Student: The target is a hemerythrin-like domain-containing protein from Bacteroidota: MSNSPKPIKRNPALVEFSKDHHFGLLLVWKIRQGLQTGIAPVRISRYVSCCYVADLAHHFADEELYLFPHLAPSDPQRLRAEQDHTKIRSLVADIKQKPDDEVKLTAFANLLDAHIRFEERELFNQLQASMSKEELLKLLKNVPARPHLDDGAWNDIFWVRKEQKQMSHAG

The starting design is an 80-residue minibinder: MSEEEYEIARSLFEALKKAKSLDEIYQVIIEYIVDIDQAFRLFVVFEEPFRKGNWEKAWRELLRFFSSSGVEVVFYARER

Backbone model:
């Protein structure tokens, strides 16, 4: 008998937050591709810093403003989420200061991955189960939809191999 | 695999073939699969065929994903 967990169902009020999480996991994947293929860490760090400013910083602030207040300040899941945000912010600062530090990039990718999966599997399930219909409708009405940084807006596509005529290099 | 699942897999495959970047691949996937773990597993299966143009392998891997024991893929439901 195979026994897989049931797929996550996401209340419409949390869908935009979950979309942010999907792109966060894509960022983790890009970091790991770069590290695995020996891309200079500074190239990866520039992208991480850009994605943080453009996407993740706003995502964390929105969760802290709109989601976490629905849990008690002492709630263990809220505390973990807040601690993760603090640690991730600290890692981003470290990456900006020492952009050639591969160890910090690995730590950032691992923590972001674990944090996103925790929020999707535990925190968000708790929030949508415990919030009233009225609270969820207010959340849906008030949460801003923010565009994500598009791959087309970034020149240094380090997570894929170059092919075609441009494969040798470009100066 | 049910006839409905096969039709959904075909629809997803055709949408994925039109994607022009990894971001677009993931955008297409999350329209079909809400679960974050299932969506990411499918992305990992499909990103290499996208990069190399190996659509025949991509289709077989997609069918295997939908046919896997213990895997549930949630789309919007159709009521009978």
């Amino acid at each position: 008998m195979s026994n897989s967990p049931k797929p996550i169902k996401r209340n419409p009020a949390l869908v935009e937050f979950s979309k942010d999480h999907h792109f966060g996991l894509l960022l983790v994947w890009k970091i790991r591709q770069g590290l695995q293929t020996g891309i200079a860490p500074v190239r990866i760090s520039r992208y991480v810093s850009c994605c943080y400013v453009a996407d993740l910083a706003h995502h964390f602030a929105d969760e802290e403003l709109y989601l976490f207040p629905h849990l008690a300040p002492s709630d263990p899941q809220r505390l973990r989420a807040e601690q993760d945000h603090t640690k991730i912010r600290s890692l981003v600062a470290d990456i900006k200061q020492k952009p050639d530090d591969e160890v910090k990039l690995t730590a950032f990718a691992n923590l972001l991955d674990a944090h996103i999966r925790f929020e999707e599997r535990e925190l968000f399930n708790q929030l949508q189960a415990s919030m009233s219909k009225e609270e969820l409708l207010k959340l849906l009405k008030n949460v801003p939809a923010r565009p994500h940084l598009d791959d087309g807006a970034w020149n240094d596509i380090f997570w894929v191999r170059k092919e075609q005529k441009q494969m040798s290099h470009a100066g | 695999m049910s006839e409905e699942e096969y039709e959904i897999a075909r629809s997803l495959f055709e949408a994925l073939k039109k994607a022009k970047s990894l971001d677009e691949i993931y955008q297409v996937i999350i329209e079909y699969i809400v679960d974050i773990d299932q969506a990411f597993r499918l992305f990992v299966v499909f990103e290499e065929p996208f990069r190399k143009g190996n659509w025949e392998k991509a289709w077989r891997e997609l069918l295997r994903f939908f046919s896997s024991s213990g895997v549930e893929v949630v789309f919007y439901a159709r009521e009978r």

Where do they meet?

Tutor: Mainly the binder's second and third helices lie against the target helix running through His22, Leu26 and Trp29, with further contacts around the target's Pro7, Arg117 and Asp151. Every structure and outcome here is a computational prediction, not an assay result. Each design mutates the binder and is compared with the parent, the best design so far.

Student: What verdict would you give Ala39Tyr for binding the target?

Tutor: Strongly unfavourable; predicted binding drops a long way. Ala39, in the third helix, only grazes the target's His22, and the mutant cannot be placed reliably. There is probably too little room for a ring.

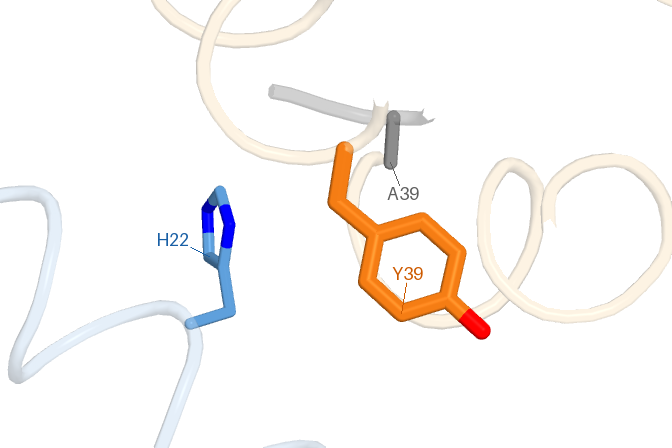
Ala39Tyr beside the target's His22, with the old side chain gray, the new one orange and target residues blue. Here and below, any dashes link polar atoms that lie close in one sampled model; a bond that most other predictions lack is treated as absent in the text.

Student: What's the likely effect of Ile36Arg?

Tutor: Likely a large loss in binding. Ile36, starting the third helix, nestles among the target's His21, His22, Leu25 and Glu120. Arginine yields no dependable pose, perhaps because a long, charged chain cannot replace compact hydrophobic packing, even near a glutamate.

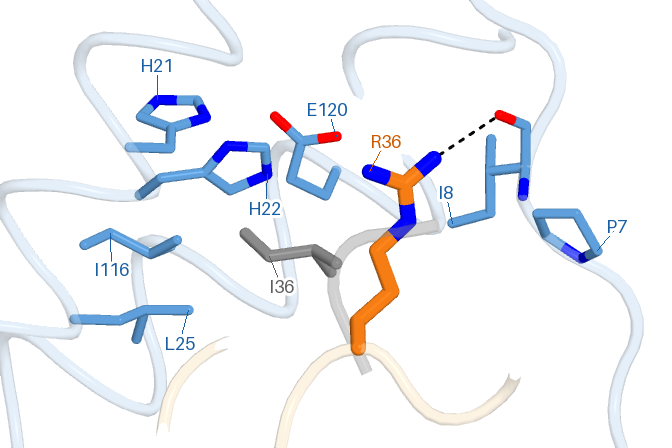
Ile36Arg with the target's His21, His22, Leu25 and Glu120.

Student: What's Leu22Arg likely to do to binding?

Tutor: Likely diminish it. The binder's Leu22, in the second helix, rests on the target's Trp29. With arginine the placement becomes uncertain, suggesting this spot prefers a nonpolar side chain.

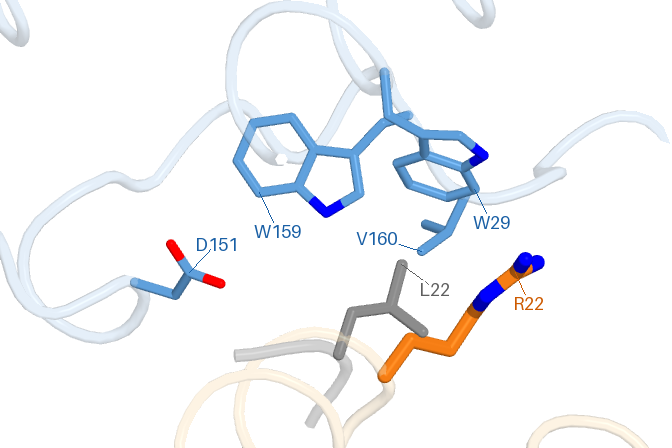
Leu22Arg near the target's Trp29, Asp151 and Trp159.

Student: What's your verdict on Asp37Trp?

Tutor: Unfavourable; predicted binding goes down. Asp37, in the third helix, forms salt bridges with the target's Arg117 and Arg121. Tryptophan adds bulk and removes the charge, which may be why no convincing complex emerges.

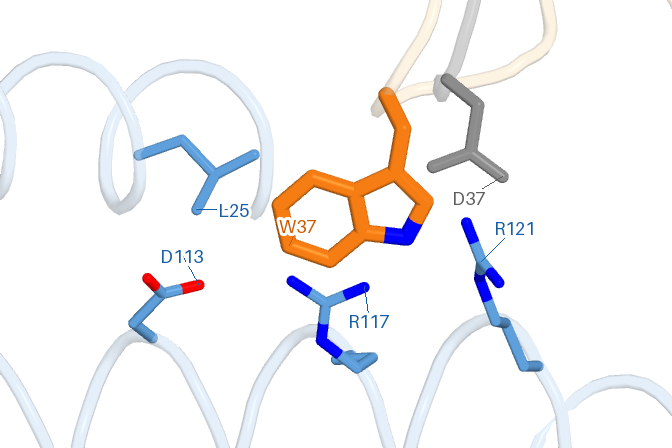
Asp37Trp with the target's Arg117 and Arg121.

Student: What's the likely effect of Ile36Ala?

Tutor: Likely a loss, though smaller than with arginine. The pose is again unreliable. Alanine presumably leaves the space by the target's His22 and Leu25 unfilled, so being nonpolar seems insufficient without the bulk.

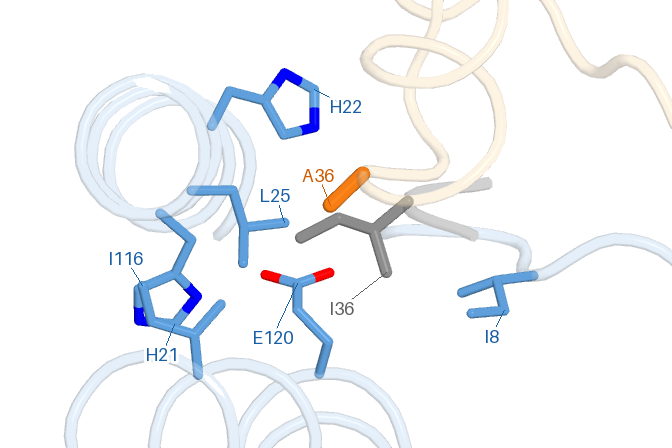
Ile36Ala among the target's His21, His22, Leu25 and Glu120.

Student: What are Asp35Ile and Phe40Tyr together likely to do?

Tutor: Likely diminish binding. In the parent, loop residue Asp35 touches the target's Pro7 and hydrogen-bonds to the backbone of its Ile8, while Phe40, in the third helix, covers its Leu25 and Trp29. The mutant has no trustworthy pose. Losing that hydrogen bond or burying a hydroxyl could each be responsible.

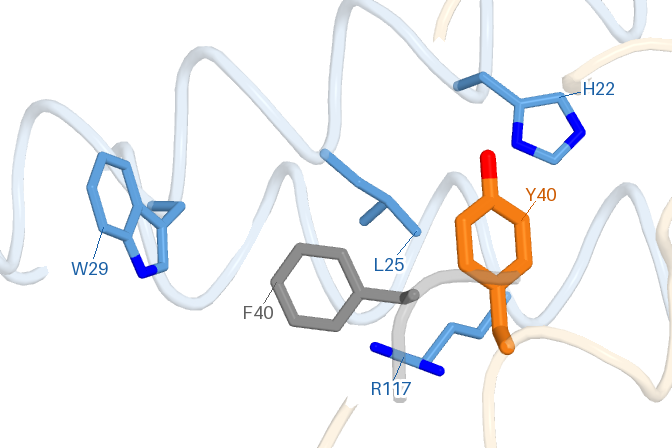
Phe40Tyr, laid onto the parent's pose, with the target's Leu25 and Trp29.

Student: What verdict would you give Glu31Asp with Asp35Asn?

Tutor: Unfavourable; computed binding falls, and the placement is doubtful. Glu31, in the second helix, only brushes the target's Lys19, and aspartate has less reach. Asparagine removes the charge beside the target's Pro7 and Ile8. Both paired designs replace Asp35, hinting that it matters, but neither isolates it.

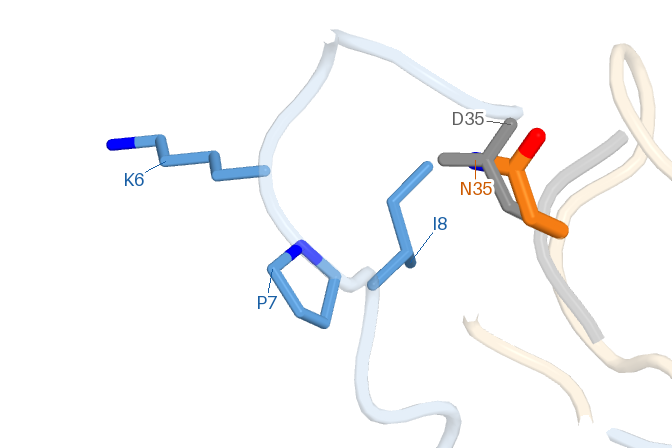
Asp35Asn beside the target's Lys6, Pro7 and Ile8.

Student: What's the likely effect of Phe43Val?

Tutor: Likely a loss in binding. Phe43, in the third helix, lies against the target's Leu26 and Trp29. Valine is probably too short to cover that hydrophobic patch, and the model finds no clear pose.

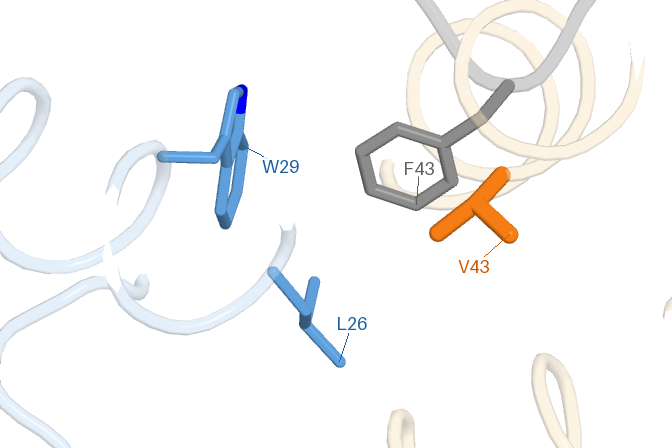
Phe43Val with the target's Leu26 and Trp29.

Student: What's Glu72Asp likely to do to binding?

Tutor: Likely nothing. This loop residue keeps its contact with the target's Pro7 and now touches its Lys9, while the binder's Gln38 also reaches Pro7. Either acid seems acceptable, and the starting design remains the parent.

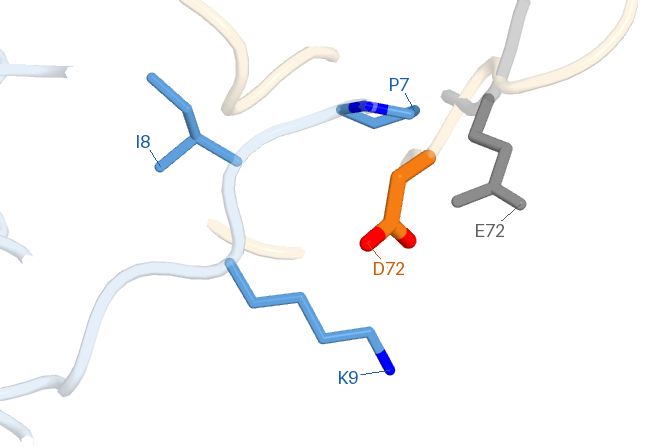
Glu72Asp, with the parent laid onto the new pose, near the target's Pro7, Ile8 and Lys9.

Student: What's your verdict on Asp23Asn?

Tutor: Favourable; predicted binding goes up. Asp23, in the second helix, has a salt bridge to the target's Lys30 but sits close to the target's Asp150 and Asp151. Asparagine plausibly relieves that repulsion while hydrogen-bonding to Lys30. The pose shifts: Asn23 also bonds to the backbone of the target's Leu149 and touches its Phe23, and the binder's Leu22 reaches the target's Trp159. This becomes the parent.

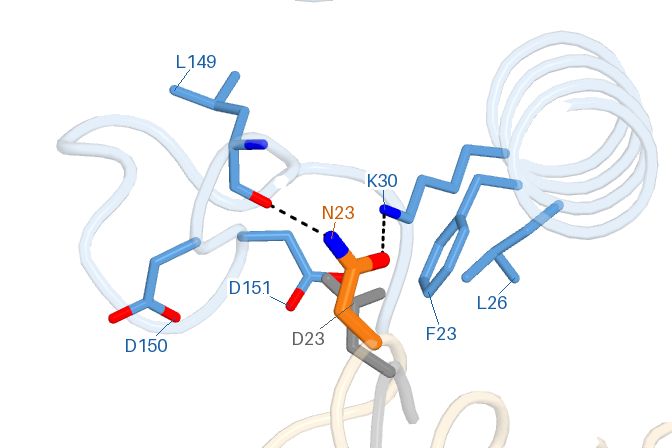
Asp23Asn with the target's Lys30, Leu149, Asp150 and Asp151.

Student: What's the likely effect of Leu22Val?

Tutor: Likely a gain in binding. Valine keeps leucine's contacts with the target's Trp29 and Trp159. The binder's Ser21 now meets the target's Asp151, while its Asn23 leaves the target's Phe23. A smaller nonpolar group may let the helix settle better, though the contacts don't clearly explain the gain. Val22 is carried forward.

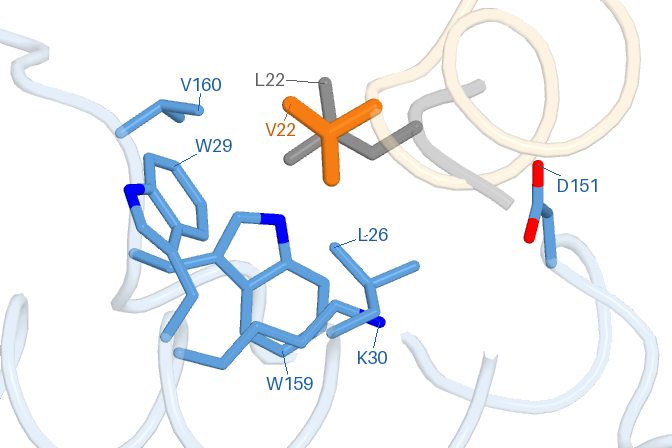
Leu22Val near the target's Leu26, Trp29 and Trp159.

Student: What's Val71Ile likely to do to binding?

Tutor: Likely nothing. Neither side chain makes lasting contact with the target from this loop, so the parent keeps valine.

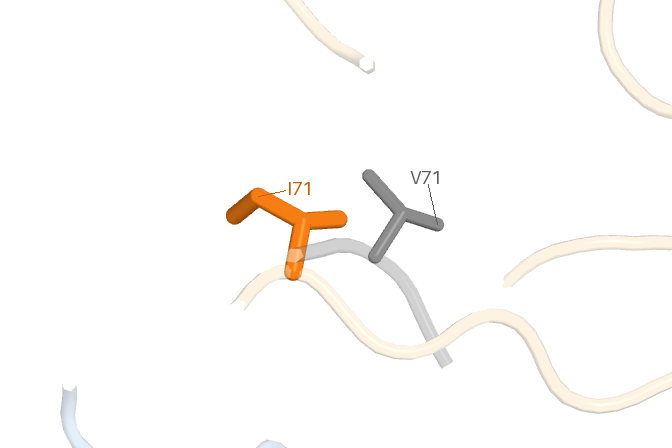
Val71Ile, with no target residue close enough to be drawn.

Student: What verdict would you give Tyr26Met with Arg51Glu?

Tutor: Favourable; modelled binding rises. In the second helix, Met26 gives up tyrosine's hydrogen bond to the target's His22, but still presses on that histidine and the target's Leu26, and adds its Phe23. In the third helix, Arg51 touches the target's Val160, whereas Glu51 forms a salt bridge with its Arg161 and contacts its Gln164.

The binder's Glu47 and Glu48 also engage Arg161, and its Val22 gains the target's Leu26, though its Tyr76 loses the target's Val15. Flexible packing and better charge matching could both contribute, so neither mutation gets sole credit. Both enter the parent.

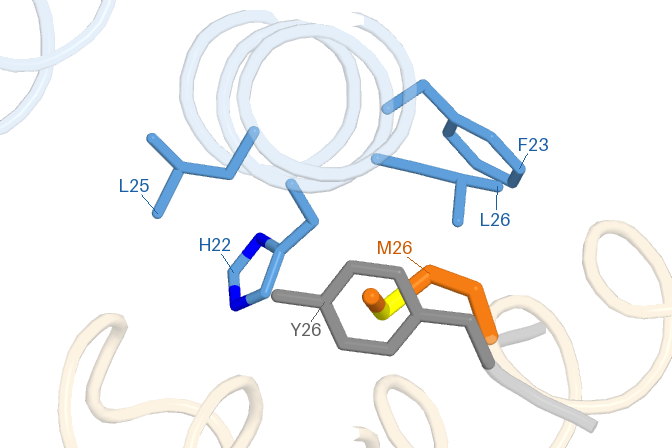
Tyr26Met with the target's His22, Phe23, Leu25 and Leu26.

Student: What's the likely effect of Glu47Lys with Ala77Leu?

Tutor: Likely a loss in binding. Lys47, in the third helix, still touches the target's Trp29 but loses the salt bridge to its Arg161, and the binder's Glu48 and Glu51 let go of that arginine too. Loop position 77 has no stable target contact either way. The charge reversal is the likelier cause, though it isn't isolated.

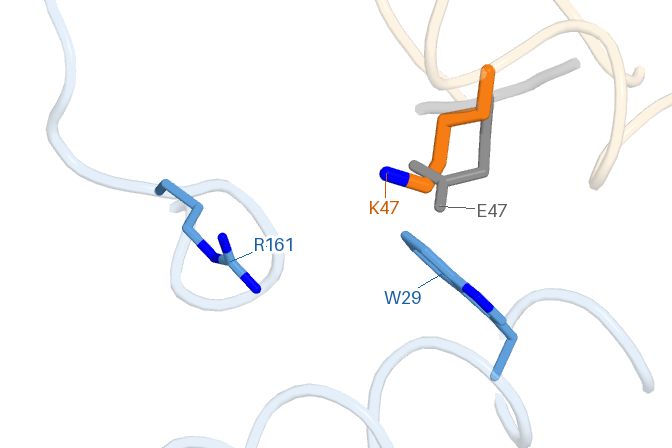
Glu47Lys with the target's Trp29 and Arg161.

Student: What are Ala39Val and Glu47Lys together likely to do?

Tutor: Likely diminish binding. Val39 meets the target's His22 more fully than alanine, but the binder's Ile36 trades the target's His21 and Ile116 for its Arg117, and the binder's Asn23 slips off the target's Leu26. Lys47 again forfeits the bridge to Arg161. That shared loss points to Glu47Lys, while valine's own effect stays unknown.

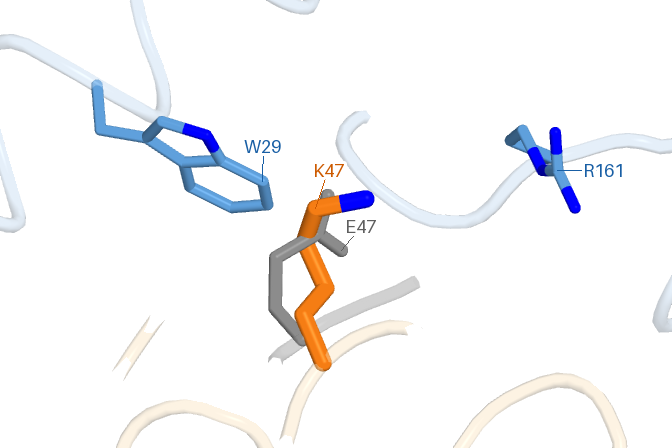
Glu47Lys, from the design with Ala39Val, beside the target's Trp29 and Arg161.

Student: Which design is best overall?

Tutor: The one carrying Leu22Val, Asp23Asn, Tyr26Met and Arg51Glu. It is predicted to bind far better than the start, with a confidently modelled interface.

Its sequence is: MSEEEYEIARSLFEALKKAKSVNEIMQVIIEYIVDIDQAFRLFVVFEEPFEKGNWEKAWRELLRFFSSSGVEVVFYARER

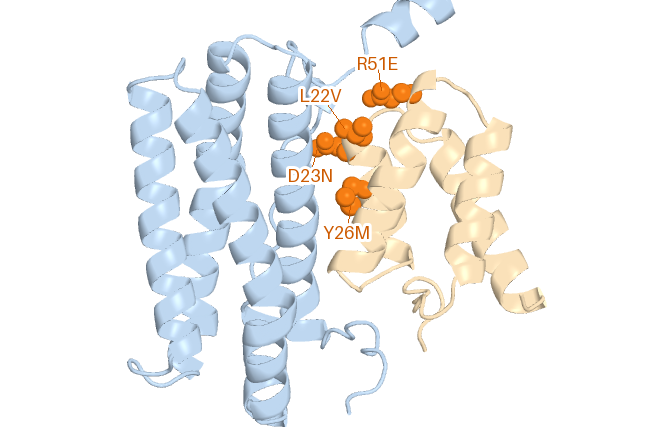
The final complex, with the target pale blue, the binder pale orange and the mutated side chains as orange spheres.

Student: So what does this target want from a binder?

Tutor: The predictions favour a hydrophobic face over the target's His22, Leu25, Leu26 and Trp29. On the binder, that means isoleucine's bulk at 36, an aromatic ring at 43 and compact valine at 22, alongside Met26 and Phe40, whose individual effects are less certain.

Around that face, they favour matching local charge: binder Asp37 for the target's Arg117 and Arg121, probably binder Glu47 and Glu51 for its Arg161, and neutral Asn23 where its Lys30 neighbours acidic residues. The binder's Asp35 seems worth keeping, while 71 and 72 tolerate conservative swaps.

They argue against arginine at binder positions 22 and 36, shrinking 36 or 43, large rings at 37 or 39, and probably a positive charge at 47.